Engineer: The target is a Rieske domain-containing protein, with this sequence: MEIKKKKDMLEKGKLVVISEKPKVIVYFDGEKYFAFNGICSHAKWPLELGTVDDCTLTCVGHGWGYNITNGECKTNPGRGLKSYMVSDDGENIIIREKDV

The starting minibinder is: SRKEREERIEALGDKLILWYAYEAKKAAGAPLAKETEAMAAESERTIEKVMSERMVKRLFKELAKLKTVREKRALIRKTLEEVLNQ

Computed backbone of the complex, before any changes:
């Protein structure tokens, strides 16, 4: 599975839904692109409604927090988000499943 | 029953916080999924059966002053308890 998207829609500091099935969100911190499952691992809330502060994505549903750089759940270890590999070809980002 | 009332308060609270978060993101110009927009619209329709537009606008204004999800949930719950008249 591979998803390709133009960078022009990926504004610094914003959560952007780049695929709805599977649901994938991307965050651009100004230097790197990070891609994750767009559904909260607790109660399946849409994560684009959340906020990012100091590298923590907080779900609006019940306040579960995730490390935006690796998807690990800060509030409930072991309950992290599926993360994706992101590569950059200059004009687009390419999102792929991680190996194994 | 008390269990049914508690479940109703929790269900309406979920709808309120989702609708609030959607409106806040929309006002900030954030790109949002069509499925998320549909969830917010359904939440709006549900809440309008139990709260007036004026009550919702007032609640959302107060929610915007709170920083944490925990604080927002507490205010939502207090508001719903008043609206549903125990």
């Amino acid at each position: 599975m591979e998803i390709k998207k133009k960078k022009d829609m990926l504004e610094k500091g914003k959560l952007v839904v780049i695929s709805e099935k599977p649901k994938v969100i991307v965050y651009f911190d100004g230097e790197k692109y990070f891609a994750f499952n767009g559904i909260c691992s607790h109660a399946k809330w849409p994560l684009e409604l959340g906020t990012v502060d100091d590298c923590t994505l907080t779900c609006v549903g019940h306040g579960w927090g995730y490390n935006i750089t690796n998807g690990e759940c800060k509030t409930n270890p072991g309950r992290g988000l599926k993360s994706y590999m992101v590569s950059d070809d200059g004009e687009n980002i390419i999102i792929r499943e991680k190996d194994v | 029953s008390r269990k049914e009332r508690e479940e109703r308060i929790e269900a309406l609270g979920d709808k309120l916080i989702l609708w609030y978060a959607y409106e806040a993101k929309k006002a900030a110009g954030a790109p949002l999924a069509k499925e998320t927009e549909a969830m917010a619209a359904e939440s709006e329709r549900t809440i309008e059966k139990v709260m007036s537009e004026r009550m919702v606008k007032r609640l959302f204004k107060e929610l915007a002053k709170l920083k944490t999800v925990r604080e927002k949930r507490a205010l939502i719950r207090k508001t719903l308890e008043e609206v549903l008249n125990q």

Analyst: All structures and binding outcomes here are computed predictions, not measurements.

Engineer: How does the binder fare with L32F+T36S, in its loop and helix 2?

Analyst: It is inferior by the score, so the start remains the incumbent. Binder Thr36 hydrogen-bonds to target Lys23 and Glu48 and rests against Pro46, Glu48 and Leu49. Serine, a methyl group smaller, keeps only the Glu48 bond, while binder Phe32 settles against target Leu49. The edits' effects cannot be separated.

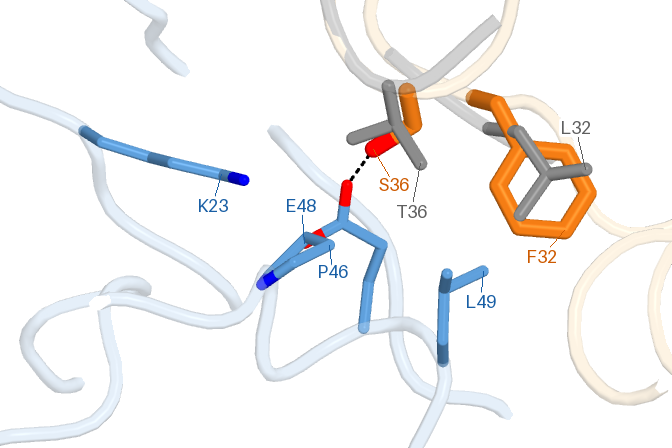
T36S and L32F, with old side chains gray, new ones orange, and target Lys23, Pro46, Glu48 and Leu49 blue. Here and below, any dashes link polar atoms that lie close in one sampled model; the text counts only contacts that most of the models share.

Engineer: What about K25Q+V69I, in helices 1 and 4?

Analyst: The pair is inferior by the score. Glutamine preserves lysine's contacts, but isoleucine touches only target Val60, where valine also reaches His62 and Gly63. Binder Ile17 loses target Val60 as well.

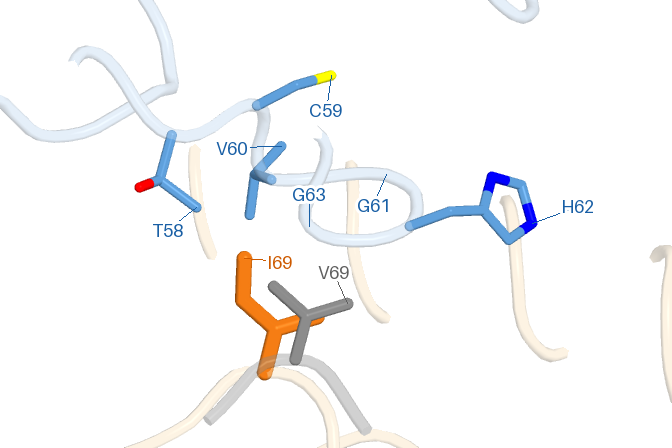
V69I beside target residues Thr58 through Gly63.

Engineer: And P31S, in the loop?

Analyst: Superior by the score, it becomes the incumbent. Serine keeps proline's contact with target Val16 and adds a hydrogen bond to the Val17 backbone. Proline cannot donate such a bond, and the gain plausibly outweighs contacts lost at binder Lys25 and Ala33.

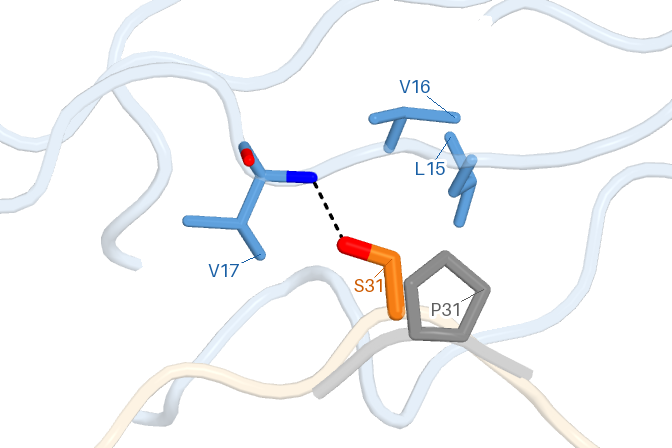
P31S with target Leu15, Val16 and Val17.

Engineer: What does I17M+A33K do, in helix 1 and the loop?

Analyst: By the score it is far inferior. Methionine, like isoleucine, lies against target Trp45 and Val60. Lysine reaches target Val17 but gives up alanine's contact with Glu20 and backbone bond to Glu48. Binder Ser31 detaches, and binder Glu35 nears the like-charged target Glu20. Loop disruption is a likely cause, though neither edit is isolated.

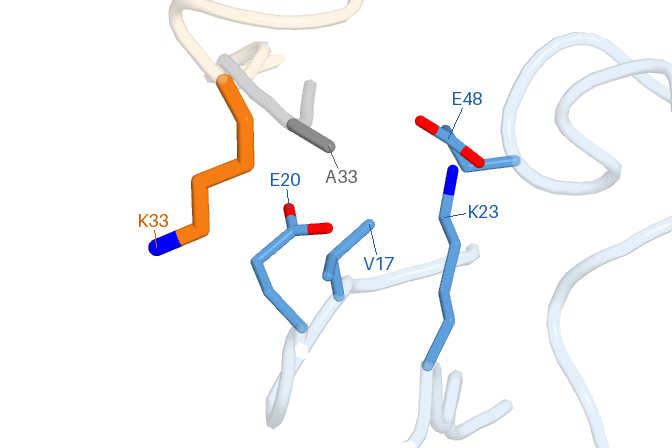
A33K with target Val17, Glu20, Lys23 and Glu48.

Engineer: How does the loop edit L32K compare?

Analyst: It is inferior to the incumbent by the score. Leucine only grazes target Val17, Glu48 and Leu49, and lysine only grazes Glu20. The cost may be indirect, since binder Ser31 loses target Val16 and Val17.

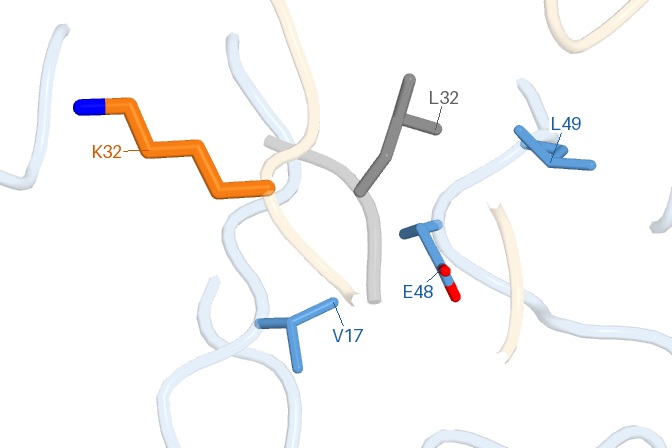
L32K with target Val17, Glu48 and Leu49.

Engineer: What comes of S31D+A33R, both in the loop?

Analyst: A design far inferior by the score. Arginine forms a salt bridge with target Glu20, but alanine's backbone bond to Glu48 goes, and aspartate keeps none of serine's contacts. Binder Thr36 also loses target Lys23 and Pro46. The salt bridge apparently cannot repay all that.

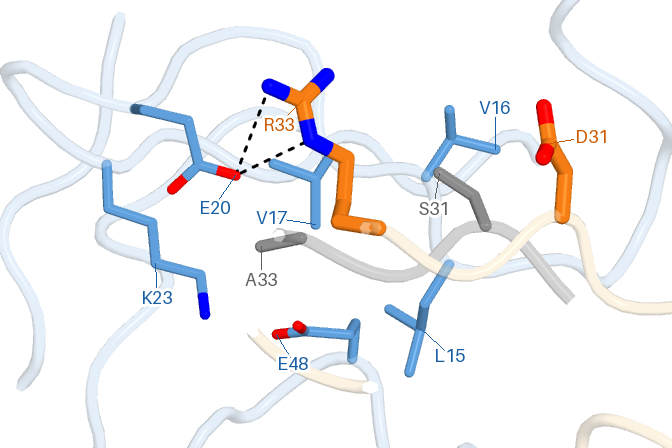
A33R and S31D with target Val16, Val17, Glu20, Lys23 and Glu48.

Engineer: And L32P+T36I, in the loop and helix 2?

Analyst: That round is also far inferior by the score. Isoleucine retains threonine's packing but has no hydroxyl to bond with target Lys23 and Glu48. Proline merely brushes target Glu48, and neighbouring binder Ser31 lets go. Either edit could be responsible.

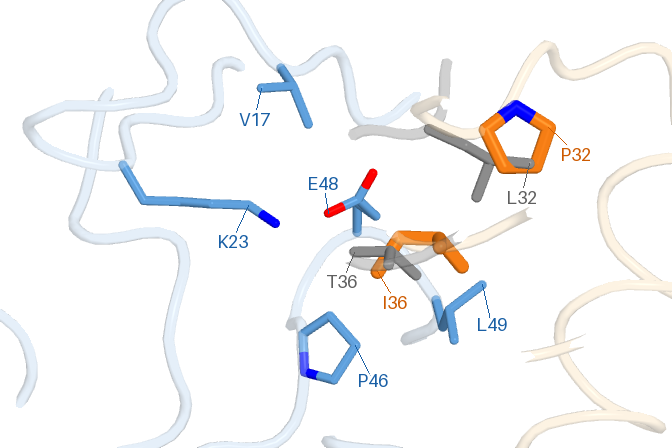
T36I and L32P with target Val17, Lys23, Pro46, Glu48 and Leu49.

Engineer: What happens with S31F in the loop?

Analyst: By the score, phenylalanine is inferior. Its ring only skims target Met9 and Val17, replacing serine's Val16 contact and Val17 backbone bond. This site seems to reward a small hydrogen-bond donor over bulk.

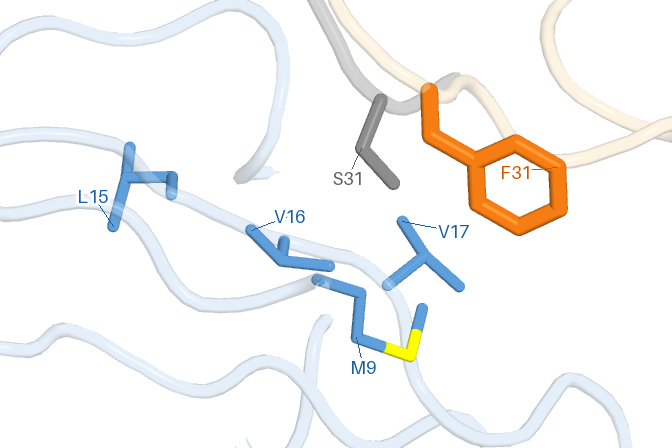
S31F with target Met9, Leu15, Val16 and Val17.

Engineer: How about L18Y, in helix 1?

Analyst: It is about level by the score, and the incumbent stays. Tyrosine keeps leucine's contacts with target Trp45 and Leu49 and adds Pro46. Perhaps offsetting that, binder Met39 loses target Pro46, and binder Thr36 loses its bond to target Lys23.

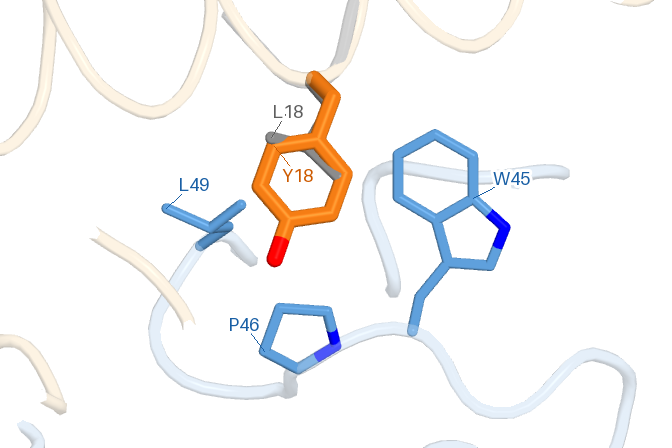
L18Y with target Trp45, Pro46 and Leu49.

Engineer: Where does E10Y+T36H, in helices 1 and 2, land?

Analyst: It is far inferior by the score. Glutamate has only a glancing contact with target His62, and tyrosine finds no lasting partner. Histidine holds target Glu48 and Leu49 but lacks threonine's links to Lys23 and Pro46. Binder Ser31 and Ala33 lose contacts too, so the larger ring may displace the loop, though the edits are confounded.

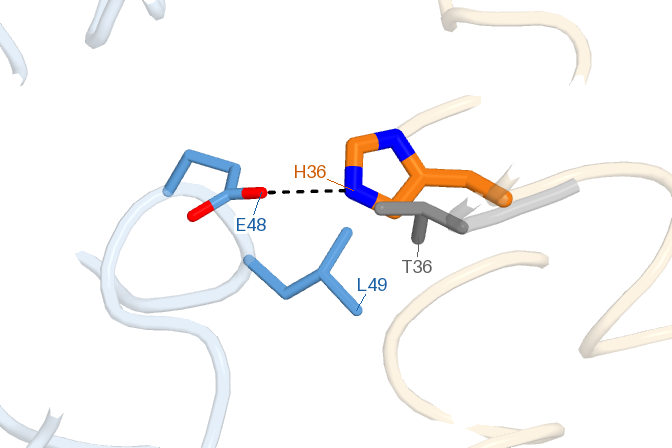
T36H with target Glu48 and Leu49, the old binder laid onto the new pose.

Engineer: And S31P+V69A, in the loop and helix 4?

Analyst: Together they are inferior by the score. Restoring proline removes the bond to the target Val17 backbone, while alanine seems too short to reach valine's partners, target Val60, His62 and Gly63. Both losses may matter.

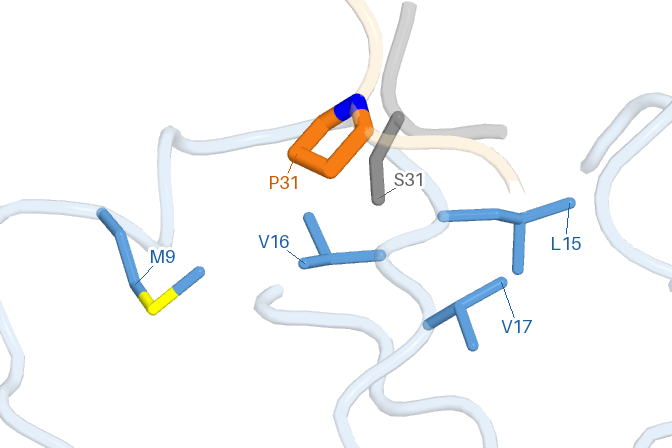
S31P with target Met9, Leu15, Val16 and Val17.

Engineer: What does Y22R do in helix 1?

Analyst: It proves inferior by the score. Both side chains scarcely reach target Leu49, so local contacts don't explain it. Binder Ser31 again loses its hold, which may contribute.

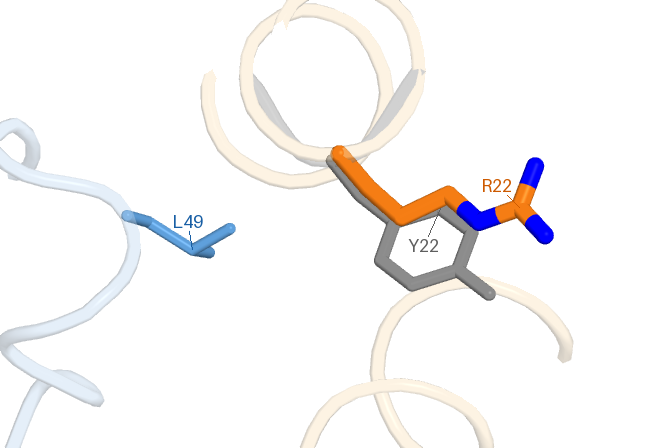
Y22R with target Leu49.

Engineer: How does T36W fare, in helix 2?

Analyst: Tryptophan is far inferior by the score. It keeps the contact with target Pro46 and the bond to Glu48, but loses the Lys23 bond and the fit against Glu48 and Leu49. Binder Ala21 and Ser31 also shed contacts. This lone edit suggests the site suits threonine's compact pairing of hydroxyl and methyl.

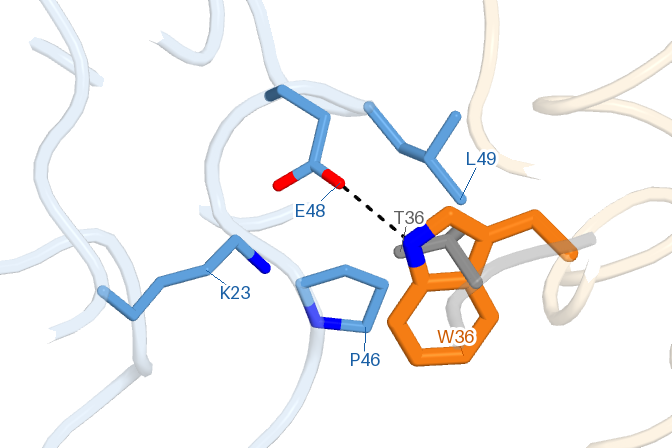
T36W with target Lys23, Pro46, Glu48 and Leu49.

Engineer: And L18K, in helix 1?

Analyst: By the score it is inferior. Lysine stays against target Trp45 but loses Leu49. A charge probably suits this hydrophobic patch less than leucine or tyrosine does.

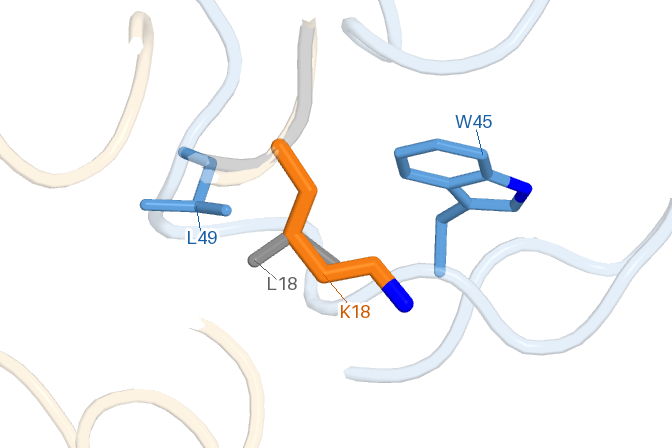
L18K with target Trp45 and Leu49.

Engineer: What about I17L+Y20W, also in helix 1?

Analyst: The pair is superior by the score and joins P31S in the incumbent. Leucine keeps isoleucine's contacts with target Trp45 and Val60 and adds Gly61. Tryptophan brushes target Val60, where tyrosine makes no stable contact. Binder Arg73 now leans on and hydrogen-bonds to target His62, and the backbone of binder Glu35 bonds to target Glu20. The fit seems closer, but neither edit can take sole credit.

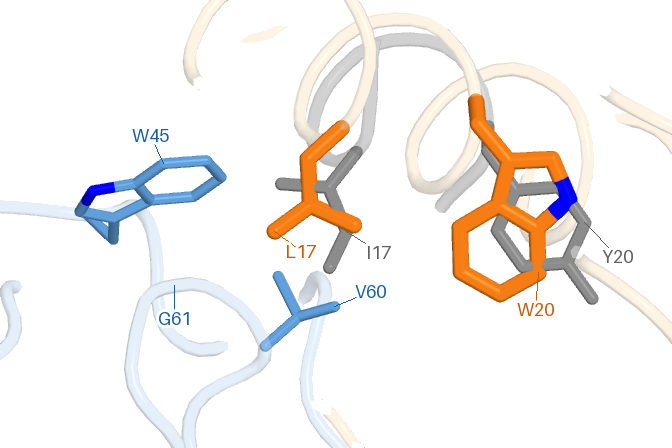
I17L and Y20W with target Trp45, Val60 and Gly61.

Engineer: How does V69I do alone, in this incumbent's helix 4?

Analyst: It roughly ties by the score and is not kept. Isoleucine again loses target His62 and Gly63, and binder Leu17 loses target Val60, so the contacts don't explain the tie. This hints that K25Q hurt the earlier pair, although the background differs.

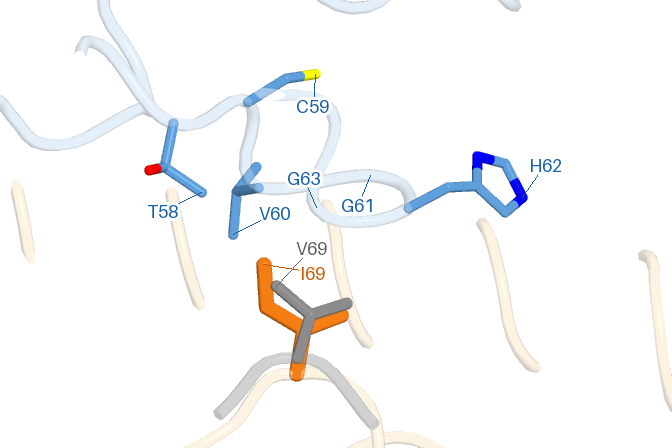
V69I beside target residues Thr58 through Gly63.

Engineer: And L17R, in helix 1?

Analyst: Arginine is inferior by the score. It keeps target Trp45 and bonds to the Gly61 backbone, but gives up leucine's packing against Val60 and Gly61. Nonpolar coverage appears to be worth more here.

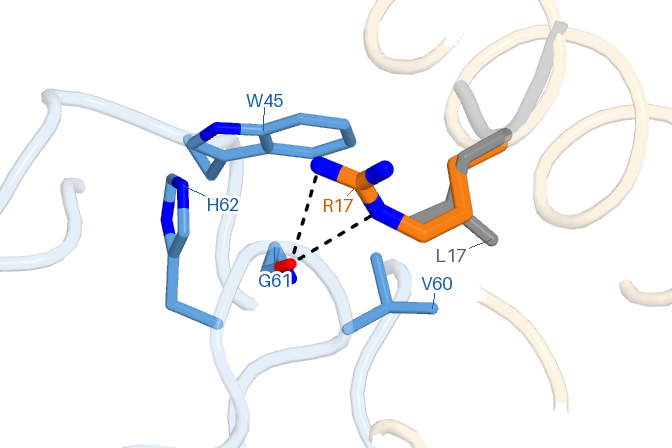
L17R with target Trp45, Val60, Gly61 and His62.

Engineer: Which design is best overall?

Analyst: The one carrying I17L+Y20W+P31S, which is far superior to the start by the score and has a confidently predicted interface: SRKEREERIEALGDKLLLWWAYEAKKAAGASLAKETEAMAAESERTIEKVMSERMVKRLFKELAKLKTVREKRALIRKTLEEVLNQ

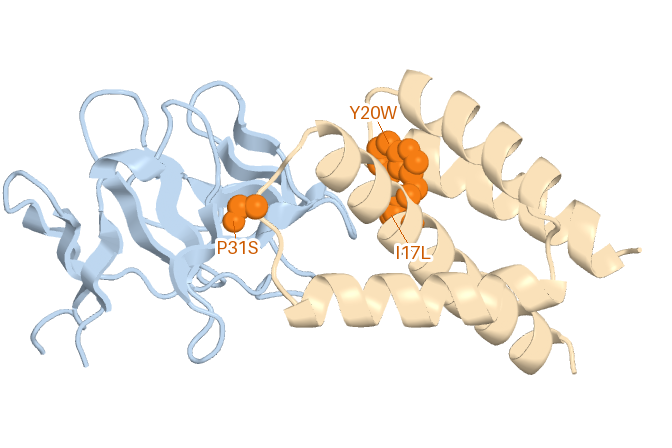
The final complex, with the target pale blue, the binder pale orange, and the I17L, Y20W and P31S side chains as orange spheres.

Engineer: So what does this target want from a binder?

Analyst: The predictions favor hydrophobic side chains over target Trp45, Leu49 and Val60, supplied by binder Leu17, Leu18 and Ala21, with Trp20 alongside. Tyrosine is tolerated at position 18. Around target Val60 to Gly63, they favor valine or isoleucine at binder position 69, while binder Arg73, never itself edited, supplies hydrogen bonds.

They also favor small hydroxyl side chains at two binder sites: Ser31 for the target Val17 backbone, and Thr36 for target Lys23 and Glu48. Between these, binder Ala33, Lys34 and Glu35 bond through their backbone to target Glu48 or Glu20.

In the binder, the predictions argue against positive charges at 17, 18, 22 and 32, bulky rings at 31 and 36, and, from paired edits only, long basic residues at 33. Even positions that hardly meet the target deserve care, because editing them can dislodge binder Ser31.